Mutating a nanobody against a glutaredoxin domain

The target is a eukaryotic glutaredoxin domain-containing protein: MGITASRSSGPRATMALSKAQAIVDANPVAIFSKTYCPYCTRVKKLFSQLGAKAKVVELDTEEDGDEIQNALAQMTGQRTVPNVFIGGKSIGGSDSTSALHSQGKLVPQLQAVKAL

The starting nanobody: EVQLQASGGGLVQAGGSLRLSCAASGRTSSIYTMAWFRQAPGKEREFVTAINWRDGSTSYTDSVKGRFTISRDNAKNTVYLEMNSLKPEDTAVYYCATRGVRSGVIPDSEVFYDYWGQGTQVTVSS

Predicted structure:
Amino acid sequence: MGITASRSSGPRATMALSKAQAIVDANPVAIFSKTYCPYCTRVKKLFSQLGAKAKVVELDTEEDGDEIQNALAQMTGQRTVPNVFIGGKSIGGSDSTSALHSQGKLVPQLQAVKAL
Amino acid sequence: EVQLQASGGGLVQAGGSLRLSCAASGRTSSIYTMAWFRQAPGKEREFVTAINWRDGSTSYTDSVKGRFTISRDNAKNTVYLEMNSLKPEDTAVYYCATRGVRSGVIPDSEVFYDYWGQGTQVTVSS
Repeated sequence: MGITASRSSGPRATMALSKAQAIVDANPVAIFSKTYCPYCTRVKKLFSQLGAKAKVVELDTEEDGDEIQNALAQMTGQRTVPNVFIGGKSIGGSDSTSALHSQGKLVPQLQAVKAL
Repeated sequence: EVQLQASGGGLVQAGGSLRLSCAASGRTSSIYTMAWFRQAPGKEREFVTAINWRDGSTSYTDSVKGRFTISRDNAKNTVYLEMNSLKPEDTAVYYCATRGVRSGVIPDSEVFYDYWGQGTQVTVSS
């Protein structure tokens, strides 16, 4: 049995992971974003143009935004924003979301989770 | 790493009842949602019902509401589908499927489900 000093399991990191998971759990669509990010703006506009309801979390305005972003990286392997979830499933960022849309797969998935 | 065994299908007359079972084995701690889908001849597989493994919340497609009931037995890692007032249009192969993604959302599309069982045939004669 080893003793390890773990910074990844500190109180702030544990709370941020729980918070990120709770947001993803409760919302048919969750978009983790930063207010000044052009890719984030494109994704938010796409969802708005489709008429889809989405929970947007602007990480740059959250007190624990950096910890939430780290939690998202743990959950998904993606550190970057936008970070998009549909039905709790990570679909990636701006490029991935646009690709799903161009393939005709985005709208059916939004309908499947009643975000449309 | 999750195996699902669906059973309980058969031939039944219209108006009759059947109970399907889906037993899960393997890494059952990774199951968050268990669903039933069905596929009639010549048709695409469609969502029937699901239950959230953690909080017991359910979802039903409109055509089965009031007739079908999904339930779970946590001790046996099994879900059940009680099917009442069966109609010929309920004839299909019924598949159980699980979702390993933690979410309170119950999606009604197969793209959100990770593990699938073998089907069990339900035939409803007129």

Numbering runs sequentially along each chain, with no antibody scheme. The target site spans Val24 to Pro28, Ile86 to Lys89, and Gln109 with Ala112 to Lys114, a mix of helix, strand and loop. The nanobody meets it with CDR3, where every mutation below lies. All structures and binding outcomes here are computed, and none has been tested experimentally. Each step is compared with the parent sequence, the best design so far.

Q: Binder Gly104 makes a backbone-to-backbone hydrogen bond with target Asp25. Which binds more strongly, G104V or the parent sequence?

A: The variant is predicted to be stronger and becomes the parent. Valine keeps the bond and packs on target Ala26, while binder Ser103 gains a hydrogen bond to the Asp25 backbone. The branched side chain probably steadies the loop as well.

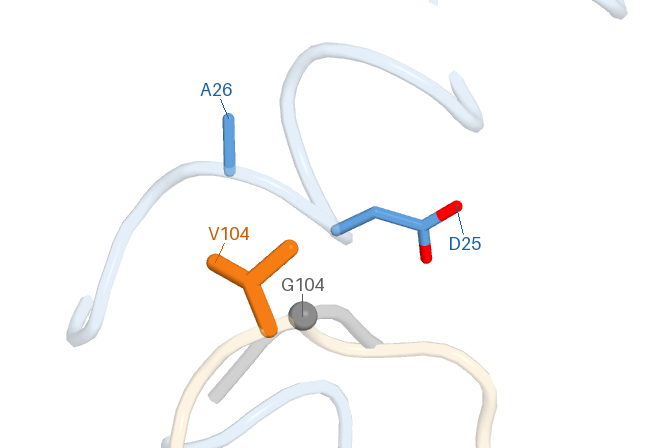
G104V beside target Asp25 and Ala26, with the old side chain gray, the new one orange and target residues blue. These views use one predicted model apiece and draw its polar contacts as dashes; the description keeps to bonds found in a majority of the models.

Q: Binder Asp108 bonds backbone to backbone with target Ala112 and forms a salt bridge with target Lys114, while binder Ser109 grazes Ala112. Does D108L+S109M help, hurt or do nothing?

A: It hurts badly in the prediction, leaving no reliable pose. Leucine cannot form the salt bridge, though methionine may share the blame.

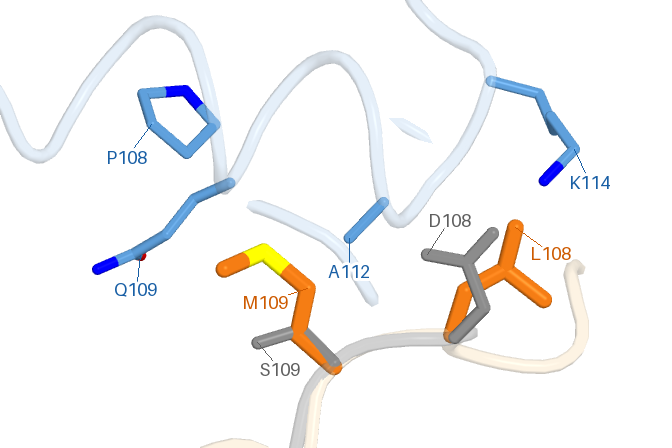
D108L+S109M overlaid on the parent's pose, near target Gln109, Ala112 and Lys114.

Q: Binder Ser103 bonds to the target's Asp25 backbone, and Asp108 holds target Ala112 and Lys114. Would swapping to S103D+D108Y improve our hit?

A: No, it is a large predicted setback, with no trustworthy placement. One acid leaves Lys114 and another arrives near Asp25, and either change could be costly.

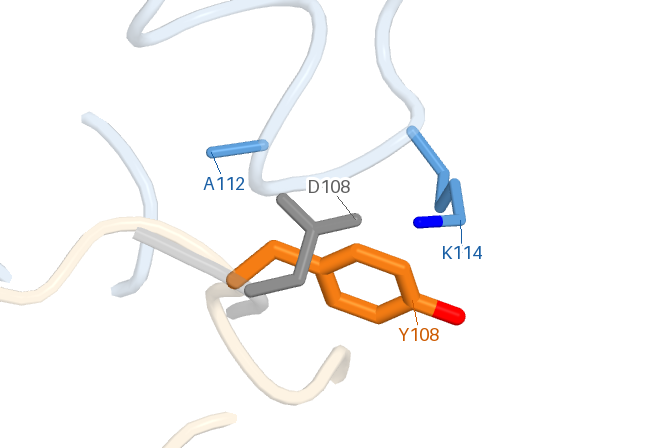
D108Y overlaid on the parent's pose, near target Ala112 and Lys114.

Q: Binder Phe112 packs against target Ile86, Lys89, Gln109, Ala112 and Val113, and Asp108 pairs with target Lys114. How does D108E+F112Y rank against the parent sequence?

A: The parent is predicted to bind far more strongly, and the variant finds no clear pose. Both mutations are conservative, so the acid's reach or the room around the ring may be tightly constrained.

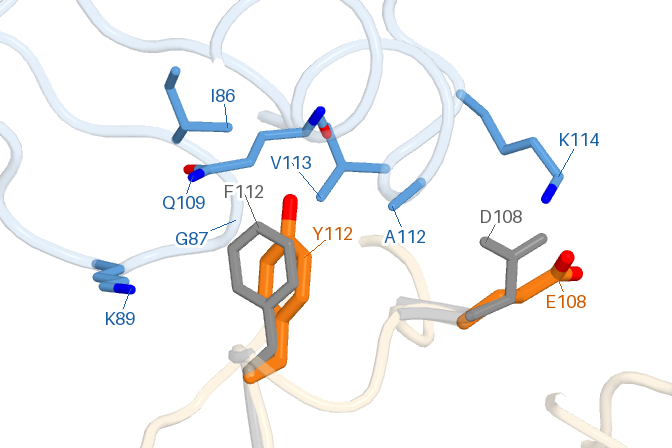
D108E+F112Y overlaid on the parent's pose, near target Ile86, Lys89, Val113 and Lys114.

Q: D108Y+F112N changes the same salt-bridging aspartate and packed ring. How would you rate it?

A: It is predicted to hurt greatly, with no dependable docking. Losing both the charge and a broad hydrophobic surface is the likely cause.

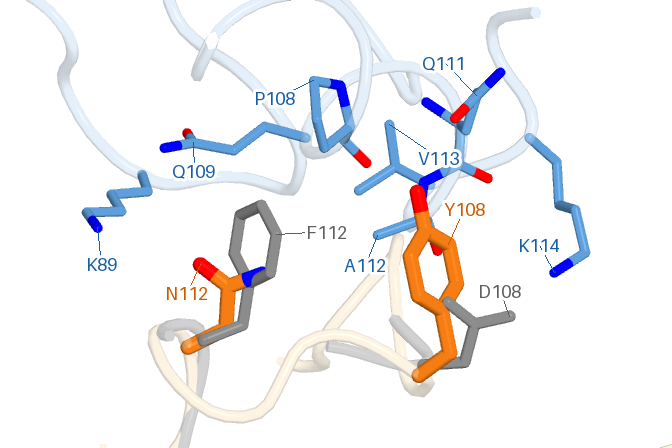
D108Y+F112N overlaid on the parent's pose, near target Lys89, Gln109, Val113 and Lys114.

Q: Binder Ser109 only brushes target Ala112. Is S109G an upgrade?

A: No, the computed setback is large and the pose becomes uncertain. So faint a contact does not explain this, but glycine may make the loop too flexible.

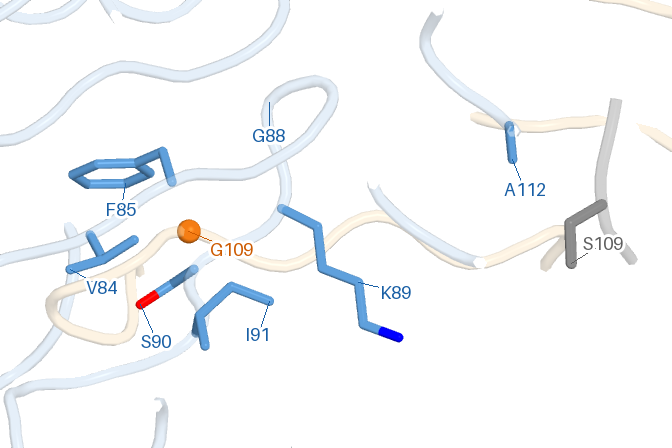
S109G overlaid on the parent's pose, with target Gly88, Lys89 and Ala112.

Q: Binder Val105 rests on target Pro28 and Val113, and binder Ile106 hardly reaches target Ala112. Which is stronger, V105I+I106L or the parent sequence?

A: The parent, by a wide predicted margin. Ile105 shifts to target Asp25, Ala26 and Asn27, Leu106 takes over Val113, and binder Val104 loses Ala26. The loop seems to slip out of register.

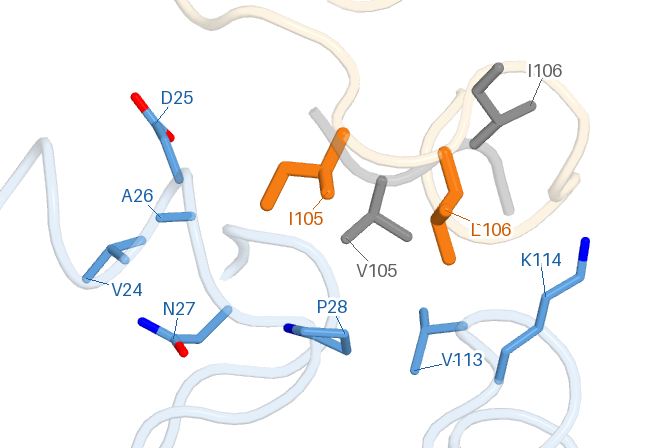
V105I+I106L with target Asp25, Ala26, Asn27, Pro28 and Val113.

Q: Binder Pro107 lightly touches target Ala112 and Val113, near Val105 on its Pro28 and Val113 patch. Is V105Y+P107V helpful, harmful or neutral?

A: It is very harmful in the model, which yields no convincing pose. Tyrosine may be too large, or the loop may need proline's rigidity.

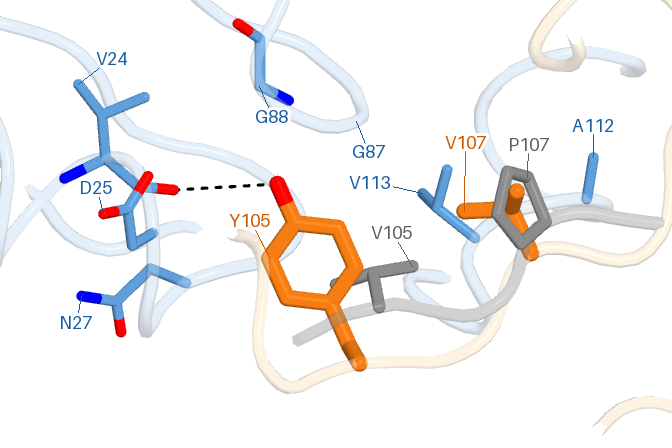
V105Y+P107V with target Asp25, Asn27, Ala112 and Val113.

Q: Binder Ser103 bonds to the target's Asp25 backbone, while binder Glu110 has no lasting target contact. Would S103N+E110D improve our hit?

A: Yes, it is a predicted improvement, and both mutations carry forward. Asn103 bonds to the backbones of target Val24, Asp25 and Asn27 and packs on Gly87, while binder Val104 adds target Asn27 and Pro28. Asp110 still makes no steady contact. The amide's extra bonds are a plausible cause, though neither mutation is tested alone.

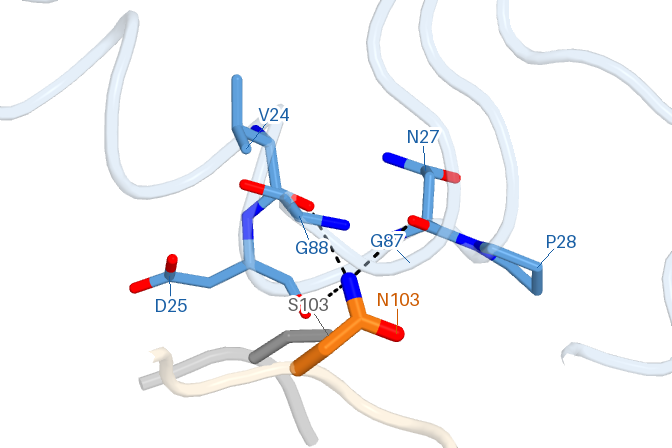
S103N with target Val24, Asp25, Asn27 and Gly87.

Q: Binder Val111 bonds through its backbone to target Lys89 and packs on target Gln109, while Asp108 holds target Ala112 and Lys114. Where does D108Q+V111F rank?

A: The parent is predicted to bind more strongly. Both backbone bonds survive and Phe111 adds packing on Lys89, but neutral Gln108 loses the salt bridge, which may outweigh that gain.

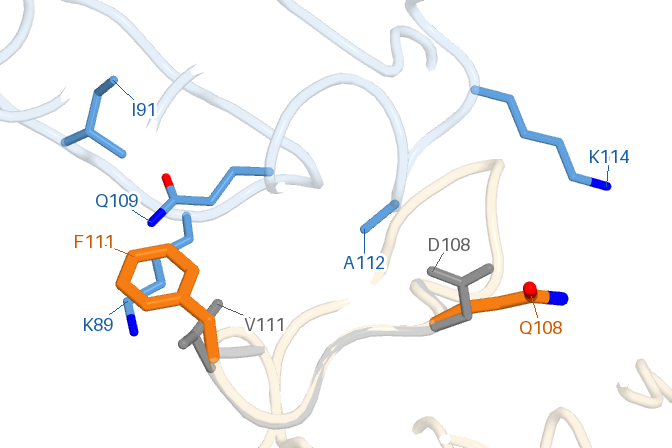
D108Q+V111F with target Lys89, Gln109, Ala112 and Lys114.

Q: Binder Val101 packs on target Gly88, and Pro107 on target Val113. Does V101I+P107N help or hurt, if either?

A: It hurts sharply in the prediction, and no firm pose emerges. Losing proline may loosen the loop, although isoleucine could also crowd Gly88.

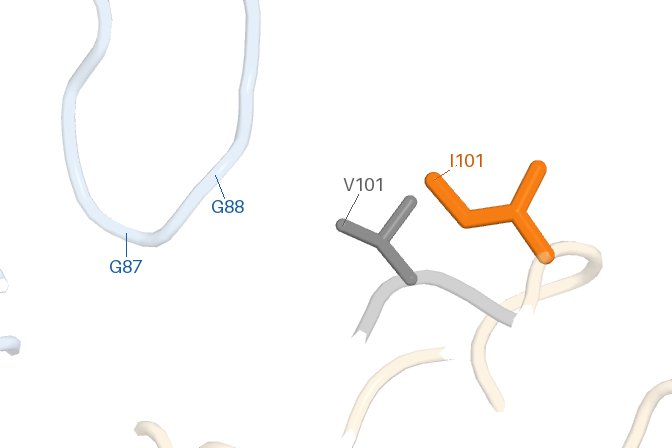
V101I overlaid on the parent's pose, near target Gly87 and Gly88.

Q: Binder Val105 covers target Pro28 and Val113, and Asp108 pairs with target Lys114. Should V105A+D108N replace the parent sequence?

A: No, it is a predicted setback. Ala105 keeps only Val113, and Asn108 bonds to and packs on target Ala112 but has no salt bridge. Binder Asn103 gains target Gly88, apparently too little to compensate.

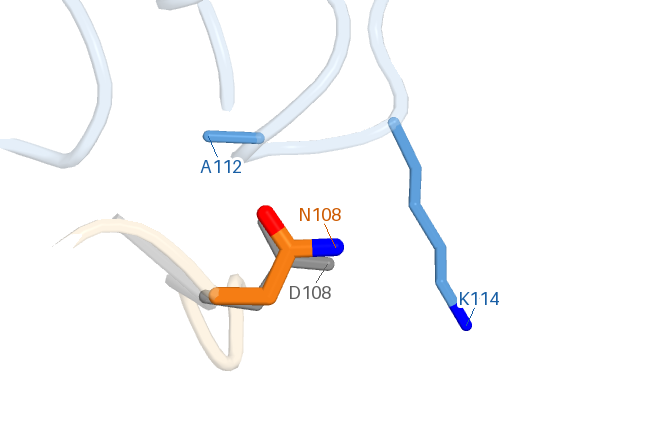
D108N with target Ala112 and Lys114.

Q: Binder Pro107 lies on target Val113, and Asp108 engages target Ala112 and Lys114. Which binds better, P107Y+D108T or the parent sequence?

A: The parent is predicted to be far ahead, and the variant cannot be placed reliably. A backbone constraint and a charge vanish together, so either could be responsible.

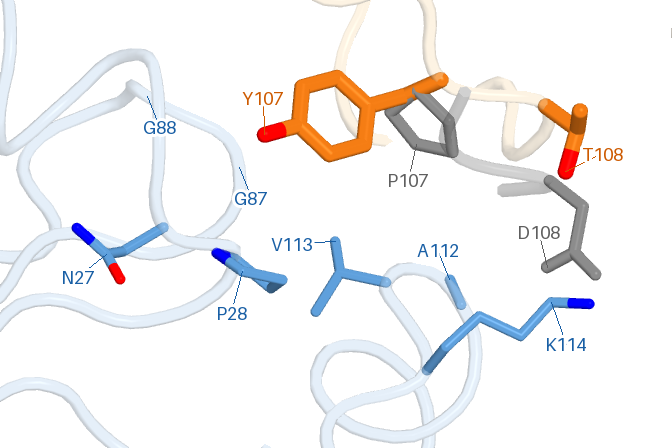
P107Y+D108T with target Pro28, Ala112, Val113 and Lys114.

Q: Binder Val104 bonds to the target's Asp25 backbone and packs along Ala26, Asn27 and Pro28. What is your rating of V104W?

A: It hurts the predicted binding greatly. Tryptophan keeps those contacts, but binder Val105 loses target Pro28 and binder Phe112 loses target Ala112. The bulky ring probably displaces the rest of the loop.

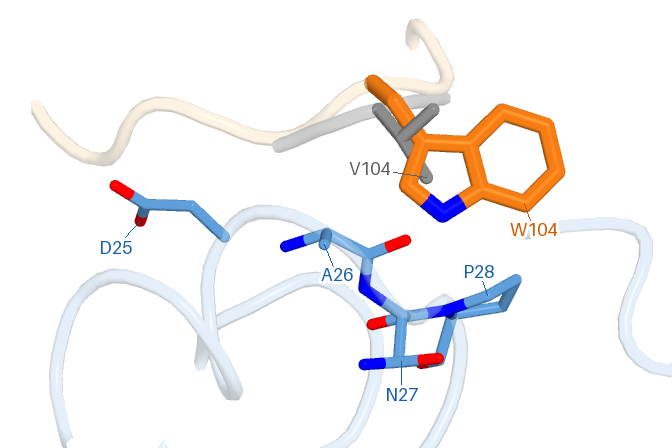
V104W with target Asp25, Ala26, Asn27 and Pro28.

Q: Binder Arg99 donates a hydrogen bond to the backbone of target Gly87. Would R99K give a better hit?

A: No, it is a large computed setback, without a credible pose. Lysine keeps the charge, so arginine's reach and flat hydrogen-bonding group probably matter.

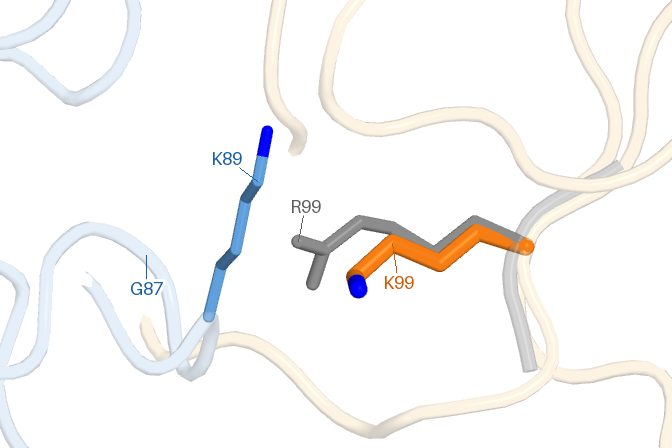
R99K overlaid on the parent's pose, near target Gly87 and Lys89.

Q: Binder Val104 lines target Asp25 to Pro28, and Val111 meets target Lys89 and Gln109. How does V104F+V111Q compare with the parent sequence?

A: The parent is predicted to be much stronger. Phe104 keeps only its backbone bond, and binder Phe112 loses Lys89, while Gln111 preserves valine's contacts. Binder Asn103 gains packing on Asp25 and binder Asp114 a salt bridge to Lys89, evidently not enough. A ring at 104 again looks ill-fitting, though Gln111 may contribute.

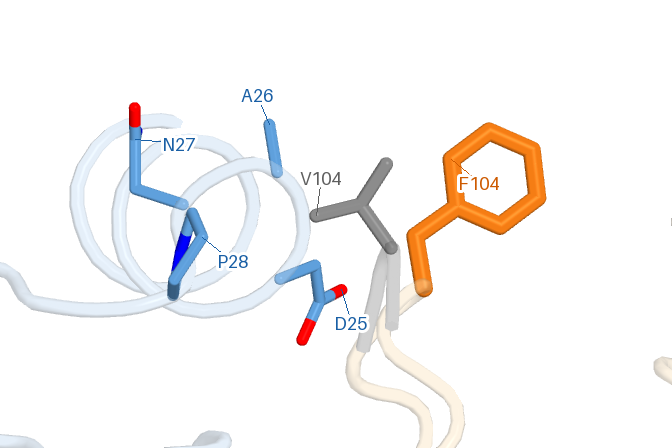
V104F with target Asp25, Ala26, Asn27 and Pro28.

Q: Binder Arg102 packs on target Asp25, and Ser109 skims target Ala112. Does R102Y+S109A help, hurt or leave things level?

A: It is predicted to help, and it becomes the parent. Tyr102 and Ala109 keep the same contacts, and binder Val101 loses target Gly88, so contacts do not explain the gain. The pair may favor the loop's bound shape.

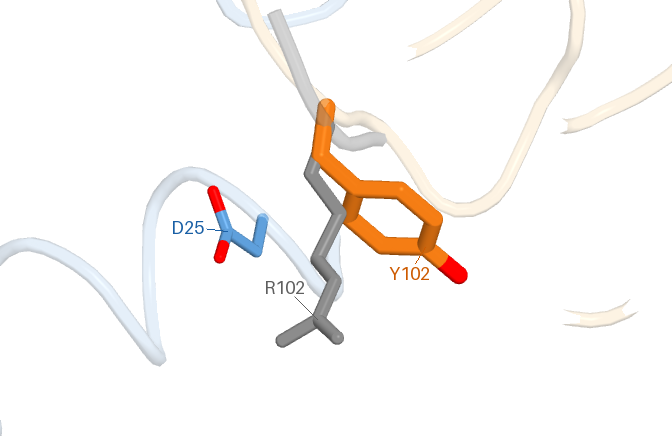
R102Y beside target Asp25.

Q: Binder Arg99 bonds to the target's Gly87 backbone, and Ala109 just touches target Ala112. Would R99N+A109G be an improvement?

A: No, the predicted setback is large, with no settled pose. Asparagine is probably too short to reach Gly87, and glycine at 109 is already costly on its own in an earlier step.

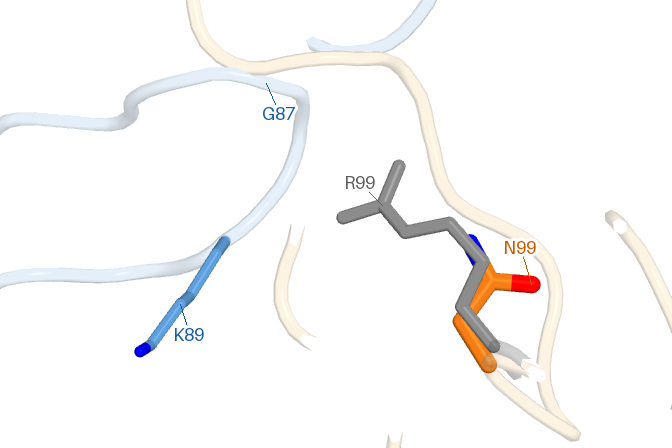
R99N overlaid on the parent's pose, near target Gly87 and Lys89.

The best design carries R102Y+S103N+G104V+S109A+E110D. It has a well-defined modelled interface and is predicted to bind far better than the start: EVQLQASGGGLVQAGGSLRLSCAASGRTSSIYTMAWFRQAPGKEREFVTAINWRDGSTSYTDSVKGRFTISRDNAKNTVYLEMNSLKPEDTAVYYCATRGVYNVVIPDADVFYDYWGQGTQVTVSS

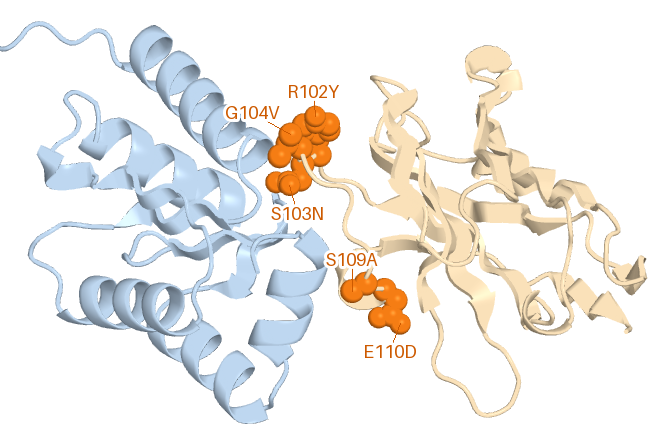
The final complex, with the target pale blue, the binder pale orange and the side chains that differ from the start as orange spheres.

Against this target, the predictions favor a CDR3 that hydrogen-bonds to exposed backbone: Arg99 to target Gly87, and Asn103 to target Val24, Asp25 and Asn27. They favor compact hydrophobic residues on the surface from target Ala26 to Pro28 and Val113, namely binder Val104, Val105 and Pro107. Binder Phe112 fills the patch around target Ile86, Lys89 and Val113, with Val111 alongside, and Asp108 supplies a short acid for target Lys114. Tyr102, Ala109 and Asp110 are favored only as members of pairs.

The clearest things to avoid, each shown by a single mutation, are lysine at binder 99, tryptophan at 104 and glycine at 109. Every replacement at 105, 107, 108 or 112 also lowers predicted binding, but always alongside a second mutation, so the case for each of those residues is less certain.